# Fitting a minibinder to a Paenibacillus tail terminator

A protein surface made largely of loops poses a particular chemical problem. A partner must cover exposed nonpolar side chains while offering hydrogen bonds to the backbone and polar groups that it takes out of water. This site on the tail terminator from Paenibacillus combines such loops with aromatic rings, acidic side chains and part of a helix. All structures here, and all gains, losses and neutral results, are computed estimates rather than measurements.

Target sequence: MSTSILLQTLKSFVEQSVRDTGAGDRPVRVHVGWLPGAEKFPPAKPDEPAQLLPEGLFPFVLLRALEGEDGNEEGSVKVRLHFGTSSTDPFGYADVLNLIEKVRQAVLKKEIIGGMFELQRPLKWKLANTQAYPQWTGEMVTEWTVPSPVRENLVYD

Starting binder, 63 residues: SLRDKMGSPEIVEKAPRPNENGRILLKVRVRTKDGKGEQINKIAVPVELLAEFERKVEIHRNR

A model of the two together, with the target as the first chain:
Amino acid sequence: MSTSILLQTLKSFVEQSVRDTGAGDRPVRVHVGWLPGAEKFPPAKPDEPAQLLPEGLFPFVLLRALEGEDGNEEGSVKVRLHFGTSSTDPFGYADVLNLIEKVRQAVLKKEIIGGMFELQRPLKWKLANTQAYPQWTGEMVTEWTVPSPVRENLVYD
Amino acid sequence: SLRDKMGSPEIVEKAPRPNENGRILLKVRVRTKDGKGEQINKIAVPVELLAEFERKVEIHRNR
């Protein structure tokens, strides 16, 4: 349950962080898991440009849990964020970069979200190697410390 | 601002033929406004949008 709670907590935090950010006149939408009607995103090969997506999805942030680990006292979960903006402006690259930077600044400054999920460094981000004009994309990988399950069979009296 | 430091784009390379997805691969150079740095962006443009993209690049260069 910690991963599901983390994803919803991060979704809400990102929504707040980007609520005044937009490309054009549309607000940024934040999704968990998959983009509606675009199950092929992200592309299977990481260095290929994304297929064109429905314009109504843009701008967006998509959160996907990548992997988790449990340690002795706490666990961690890696969450990848995918960012997309759409613009026919040749400077549209700057729009997705601004969106990434907004979220990057927000998570680095907050560090602990939901009172229990702590951002681990380093944080990594990049733009897609090749942009699929007029759609501009990038990604960020975040790692969060999460509470571990308590052992059920504590012995000794 | 993240955007304020970017100068005008310039197409510096254009593939001679579209790829298998009907897109022309371009390399677009963007220099910083102070002229001290540059970046080359790879942009795959659908053939049907290429003329408009080139026109918009030229508009930026004339500003």
């Amino acid at each position: 349950m910690s991963t599901s709670i983390l994803l919803q907590t991060l979704k809400s935090f990102v929504e707040q962080s980007v609520r005044d950010t937009g490309a054009g006149d549309r607000p940024v939408r934040v999704h968990v898991g998959w983009l509606p009607g675009a199950e092929k995103f992200p592309p299977a090969k990481p260095d290929e440009p994304a297929q064109l997506l429905p314009e109504g999805l843009f701008p967006f942030v998509l959160l996907r849990a990548l992997e988790g680990e449990d340690g002795n006292e706490e666990g961690s979960v890696k969450v990848r964020l995918h960012f997309g903006t759409s613009s026919t402006d040749p400077f549209g690259y700057a729009d997705v970069l601004n969106l990434i930077e907004k979220v990057r600044q927000a998570v680095l400054k907050k560090e602990i979200i939901g009172g229990m999920f702590e951002l681990q460094r380093p944080l990594k981000w990049k733009l897609a190697n090749t942009q699929a004009y007029p759609q501009w994309t990038g990604e960020m990988v975040t790692e969060w410390t999460v509470p571990s399950p308590v052992r059920e069979n504590l012995v000794y009296d | 601002s993240l955007r304020d430091k970017m100068g005008s784009p310039e197409i510096v390379e254009k593939a001679p033929r579209p790829n298998e997805n009907g897109r022309i691969l371009l390399k677009v150079r963007v220099r910083t406004k102070d002229g001290k740095g540059e970046q080359i962006n790879k942009i795959a443009v659908p053939v049907e949008l290429l003329a408009e993209f080139e026109r918009k690049v030229e508009i930026h260069r004339n500003r």

The binder's third strand pairs with a target loop, K42 and A44 making backbone hydrogen bonds to target Q131 and A44 also to Y133. Binder I43, V45, P46, L49 and F53 gather around target Y133, while helix residues F53, K56, V57 and H60 cover target P90. Binder R3 forms salt bridges with target D89 and D95.

Each design makes substitutions in the template, the best binder so far, beginning with this sequence.

## Design 1: M6Y/R23Q

M6Y/R23Q is predicted to be advantageous. R23 lay against target L52 and A132 and hydrogen-bonded to the Y133 backbone; the shorter glutamine bonds to the backbone of target A50 instead. Binder N21 joins it there and E20 meets target P49, although binder K56 stops packing on target T88. Y6, like methionine, only grazes target F91 and Y93. The newly engaged loop may explain the gain, but neither substitution is isolated. This design becomes the template.

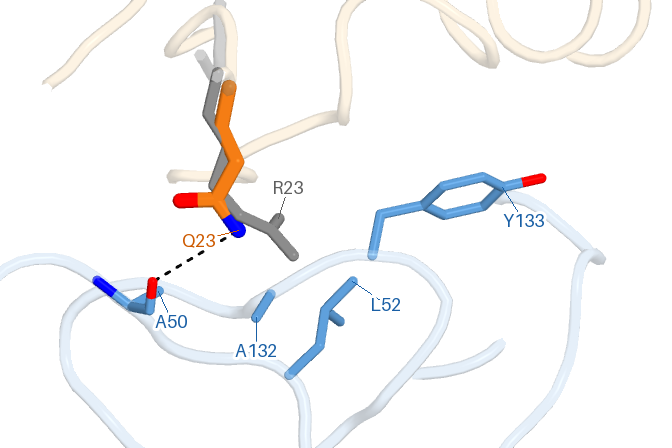
R23Q near target A50, L52, A132 and Y133, with the old side chain gray, the new one orange and target residues blue. Each close-up shows one of several predicted models, with close polar atoms joined by dashes; the text counts only contacts that most of the models share.

## Design 2: A44F/K56T/H60I

The calculation strongly disfavors A44F/K56T/H60I, and no reliable binding arrangement emerges. In the template, A44 pairs with the target backbone, while K56 and H60 hydrogen-bond to target T88 and D89, respectively. A bulky ring may obstruct the pairing, and isoleucine cannot supply histidine's side-chain hydrogen bond.

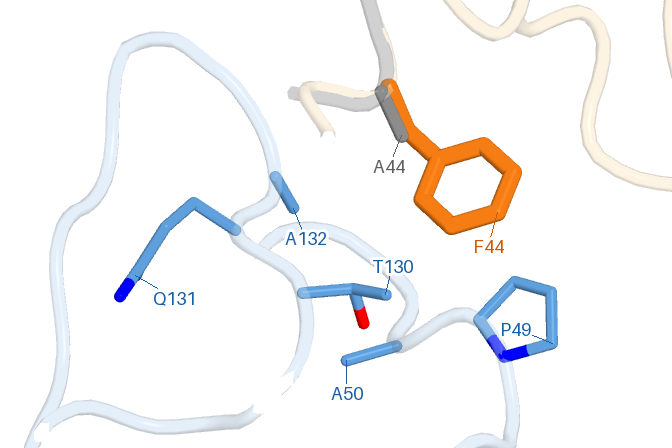
A44F beside target P49, A50, T130, Q131 and A132.

## Design 3: S1N/F53Y/K56T

S1N/F53Y/K56T is far inferior by the score. N1 stays marginal to the interface, and Y53 keeps phenylalanine's contacts with target P90 and Y133. T56 still touches target P90 but loses lysine's hydrogen bonding to T88, and binder H60 loses its bond to target D89. Threonine is plausibly too short to maintain this polar edge.

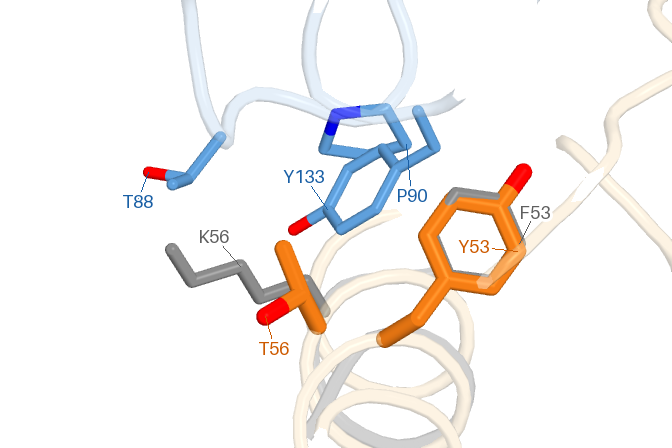
K56T and F53Y with target T88, P90 and Y133.

## Design 4: Q23V/L49S/F53M

Q23V/L49S/F53M is expected to hurt greatly. Valine cannot reproduce glutamine's hydrogen bond to target A50, and binder E20 and N21 also leave that loop. Binder L2 loses target A94. S49 and M53 still reach target Y133, though a small polar group and a flexible chain may shield its ring less well.

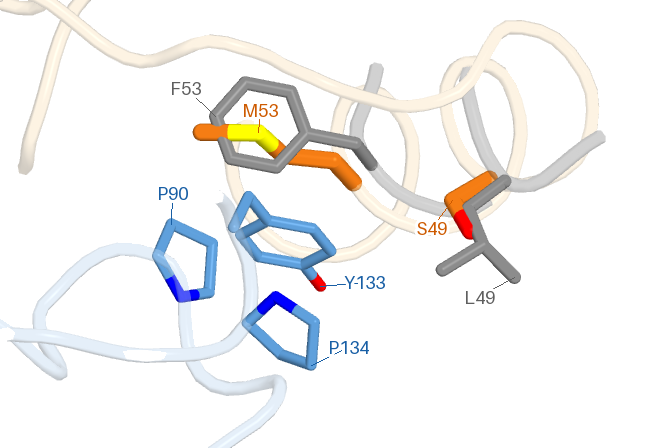
F53M and L49S against target P90, Y133 and P134.

## Design 5: Q39M/A44H/P46F

Q39M/A44H/P46F is predicted to be severely damaging, and the binder cannot be placed with confidence. Q39 had no lasting target contact, whereas A44 and P46 both met target Y133. As in design 2, added bulk along the paired strand is a possible cause.

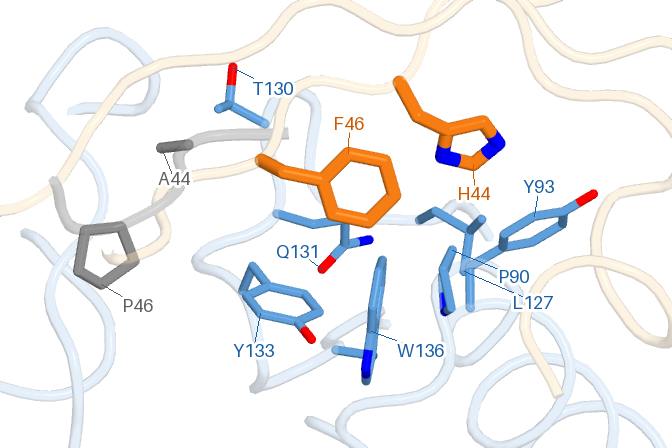
A44H and P46F, overlaid on the template's pose, near target T130, Q131, Y133 and W136.

## Design 6: G7N/L25D/I43E

G7N/L25D/I43E falls far below the template by the score and yields no dependable complex. G7 and L25 only brushed the target, but I43 rested on target Y133 and W136. Acids at the two formerly hydrophobic strand positions may be costly to remove from water, or may disturb the binder's own fold.

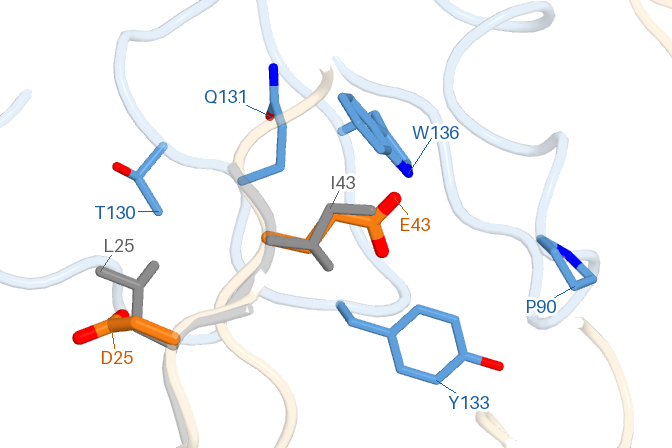
I43E and L25D near target T130, Q131, Y133 and W136.

## Design 7: N19I/F53L

N19I/F53L is disfavored by the calculation. Position 19 still only skims target P49, yet neighboring binder E20 and N21 lose their loop contacts. L53 retains target P90 and Y133, but the surrounding packing shifts: binder P46 loses target Y133, while binder L49 and K56 gain packing on target P134 and T88. Either region could account for the decline.

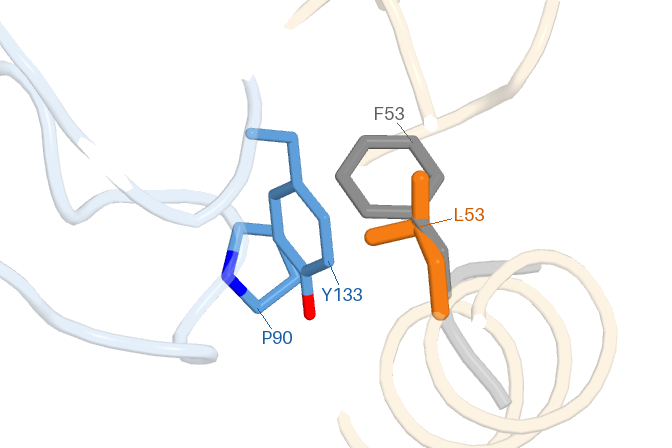
F53L beside target P90 and Y133.

## Design 8: L2N/N19K

L2N/N19K is expected to hurt. Position 2 trades nonpolar packing on target A94 and L97 for a hydrogen bond from its backbone to target N98, probably a poor exchange. K19 remains peripheral, but binder E20, N21 and Q23 all release target P49 and A50.

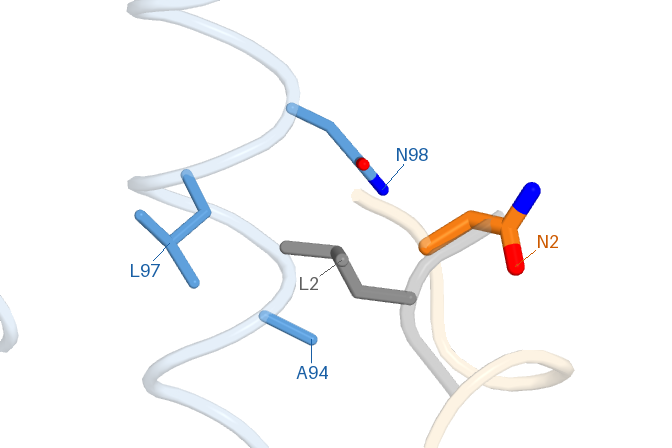
L2N near target A94, L97 and N98.

## Design 9: L2Y/N41L/K42P

The calculation favors L2Y/N41L/K42P. Tyrosine keeps leucine's contacts with target A94 and L97, extends along the helix to N98 and E101, and bonds to N98 through its backbone. L41 settles against target Y93 and Q131, where asparagine had little contact. P42 preserves the backbone bond to target Q131, since proline can accept a hydrogen bond through its carbonyl despite lacking an amide hydrogen.

Binder R3 and Y6 also gain packing on target A94 and Y93, respectively, while binder I43 leaves target Y133. Broader coverage of the helix is a reasonable explanation, though credit cannot be divided. All three substitutions enter the template.

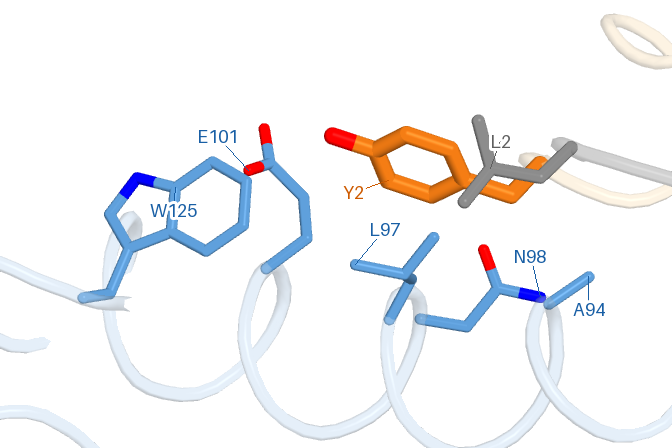
L2Y with target A94, L97, N98, E101 and W125.

## Design 10: Y6M/S8F/P46M

Y6M/S8F/P46M is predicted to be highly damaging relative to the new template, leaving the binder's placement uncertain. It removes the tyrosine lying on target Y93 and the proline lying on target Y133, and adds a large ring near target F91. Lost packing, crowding or a more flexible strand could each contribute.

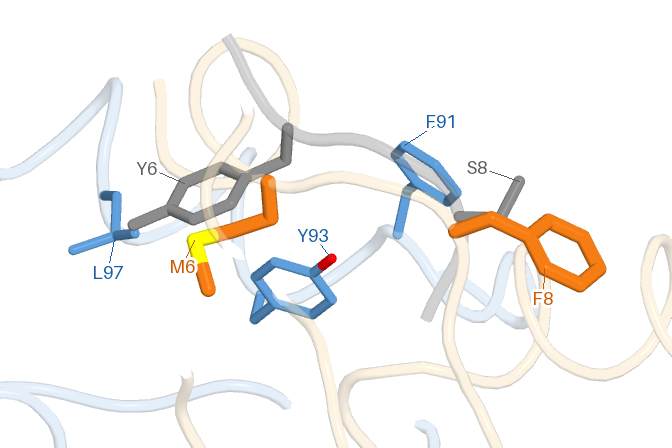
Y6M and S8F, overlaid on the template's pose, near target F91, Y93 and L97.

## Design 11: Y2L/P9A/H60Y

By the score, Y2L/P9A/H60Y is inferior. L2 touches only target L97 and N98, without the backbone hydrogen bond. A9 retains target F91, and Y60 covers target P90 and F91 but lacks histidine's bond to D89. Nearby packing also rearranges. Reduced helix coverage and the missing hydrogen bonds are likely contributors.

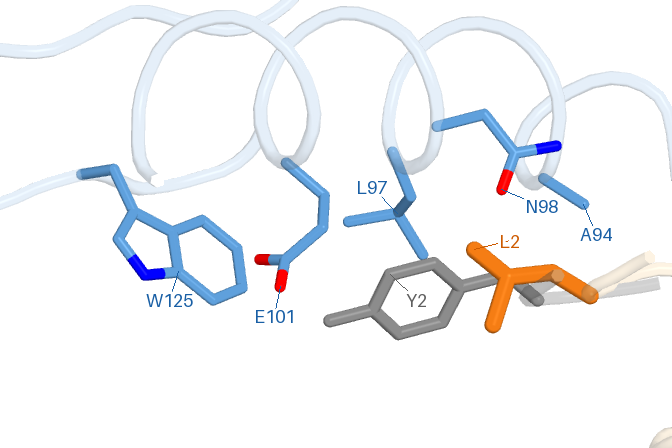
Y2L beside target A94, L97, N98, E101 and W125.

## Design 12: Y6E/V30F

Y6E/V30F is predicted to be tolerated, with essentially no net change. F30 extends valine's contact with target Y93 to P90 and F91. E6 packs on target F91 instead of Y93 and brings its negative charge close to target D89. Extra packing may offset charge repulsion. Neither substitution is carried forward.

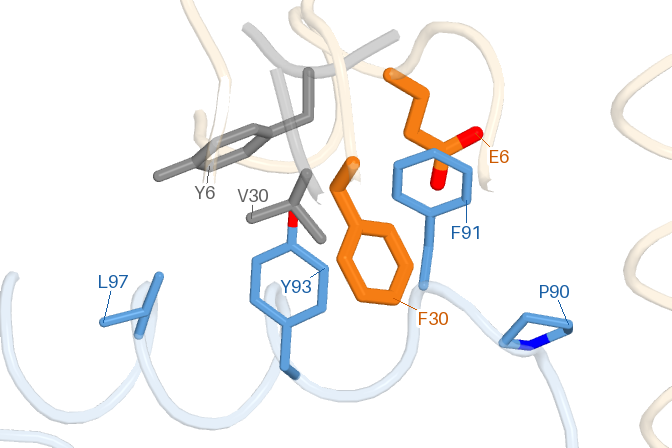
V30F and Y6E near target P90, F91, Y93 and L97.

## Design 13: P42K/V45A/F53M

The calculation disfavors P42K/V45A/F53M. K42 makes the same contacts as proline, and the smaller A45 still touches target Y133. M53 keeps target Y133 but loses P90, suggesting that phenylalanine spans these rings more reliably. Binder R3 and L41 also lose target A94 and Q131, respectively.

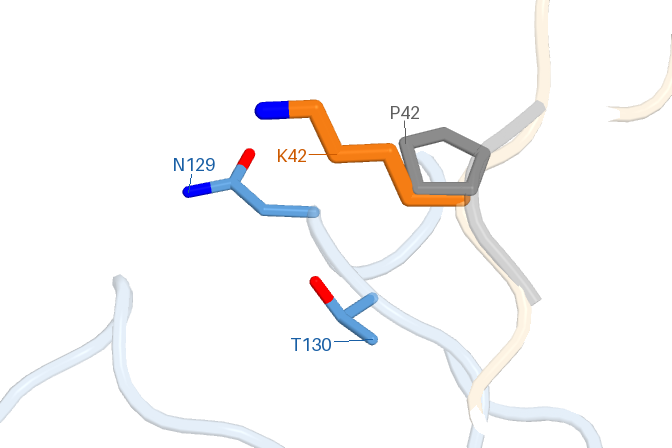
P42K beside target N129 and T130.

## Design 14: V30F/K56R

V30F/K56R is expected to hurt. F30 again reaches target P90, F91 and Y93, but binder Y6 loses its hold on Y93. R56 rests against target T88 and P90 without lysine's hydrogen bond to T88. Keeping the positive charge appears insufficient, although V30F may share the blame.

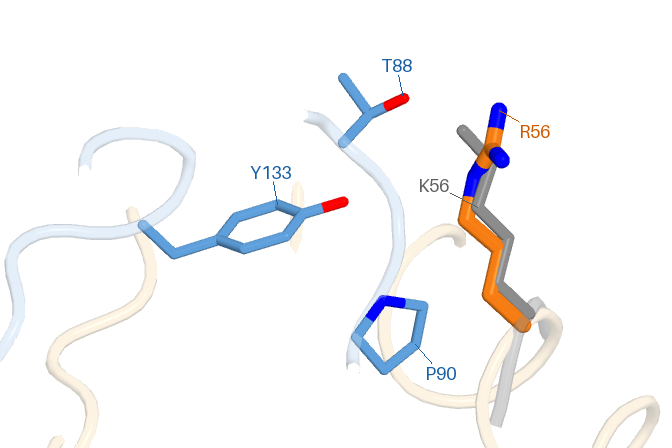
K56R with target T88, P90 and Y133.

## Design 15: P9W/N19F/L49W

P9W/N19F/L49W is heavily disfavored by the calculation, with no trustworthy bound structure. Binder P9 previously lay on target F91, and binder L49 on target Y133. Tryptophan may be too large for either position, but there are no dependable new contacts to confirm this.

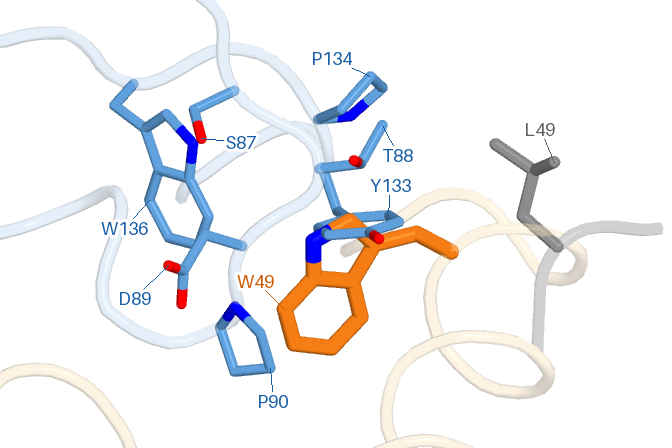
L49W, overlaid on the template's pose, near target P90, Y133, P134 and W136.

## Design 16: Y2L/K56R

Y2L/K56R is predicted to be damaging. Leucine gives up target A94 and E101 and the hydrogen bond to N98, while arginine again fails to bond to target T88. Binder R3 also loses target A94. These losses echo designs 11 and 14, supporting Y2 and K56 without separating their effects.

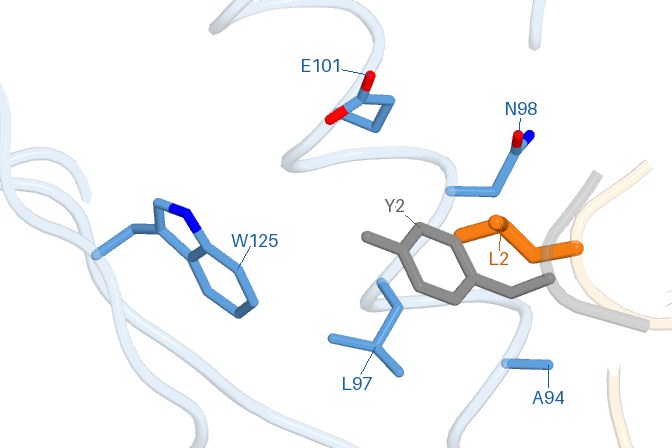
Y2L near target A94, L97, N98, E101 and W125.

## Design 17: G7Y/P42N/H60W

G7Y/P42N/H60W is inferior by the score. Y7 scarcely meets the target, while N42 keeps proline's contacts and adds a hydrogen bond to the backbone of target N129. W60 covers target P90 and F91 but loses the bond to D89, and binder L41 loses target Q131. The added bond apparently does not repay the other changes.

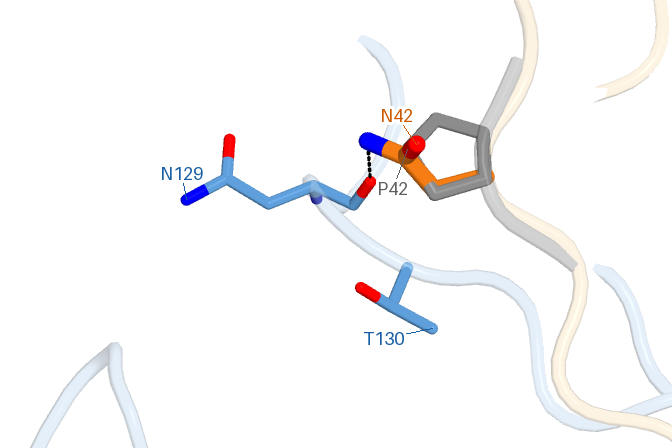
P42N beside target N129 and T130.

## Design 18: E20F/I43E/K56L

E20F/I43E/K56L is expected to hurt severely. F20 has no stable target contact, and binder N21 and Q23 lose their bonds to target A50. E43 loses packing on target Q131 and sets a carboxylate against W136, probably an unfavorable environment for a charge. L56 retains target P90, but its side chain cannot hydrogen-bond to T88.

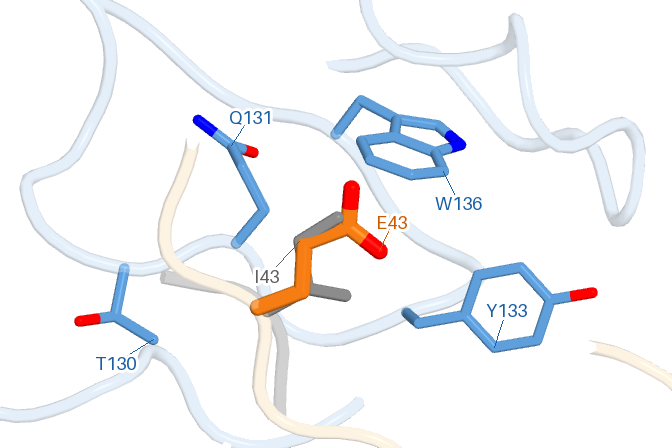
I43E with target T130, Q131, Y133 and W136.

## The resulting binder

Design 9 is the best overall. It carries L2Y/M6Y/R23Q/N41L/K42P, is far superior to the starting binder by the score, and has a confidently predicted interface.

Final sequence: SYRDKYGSPEIVEKAPRPNENGQILLKVRVRTKDGKGEQILPIAVPVELLAEFERKVEIHRNR

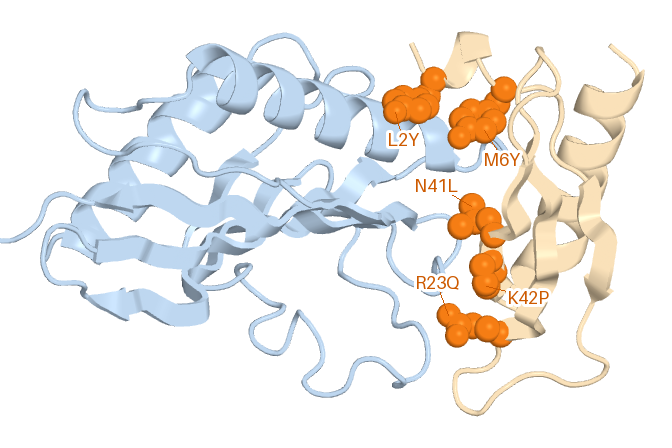
The whole final complex, with the target pale blue, the binder pale orange and side chains that differ from the start as orange spheres.

## What this target wants from a binder

Because substitutions came in groups, preferences at single positions are inferences. The predictions favor a binder strand paired with target Q131 and Y133, carrying a small A44 and nonpolar L41, P42, I43, V45 and P46. Binder L49 and F53 complete the cover over target Y133, with phenylalanine also reaching P90.

Around this center, they favor polar groups of suitable reach: binder K56 for target T88, binder H60 for target D89, and binder R3 for target D89 and D95. Aromatic Y2 and Y6 suit the target helix, while binder E20, N21 and Q23 engage the target loop at P49 and A50.

The predictions argue against bulky replacements at binder positions 44, 46 and 49, an acid at 43, replacing F53, and substitutions at 56 or 60 that keep packing but sacrifice hydrogen bonding. Changes at 19 and 20 also warrant caution, since they repeatedly accompany release of the neighboring target loop.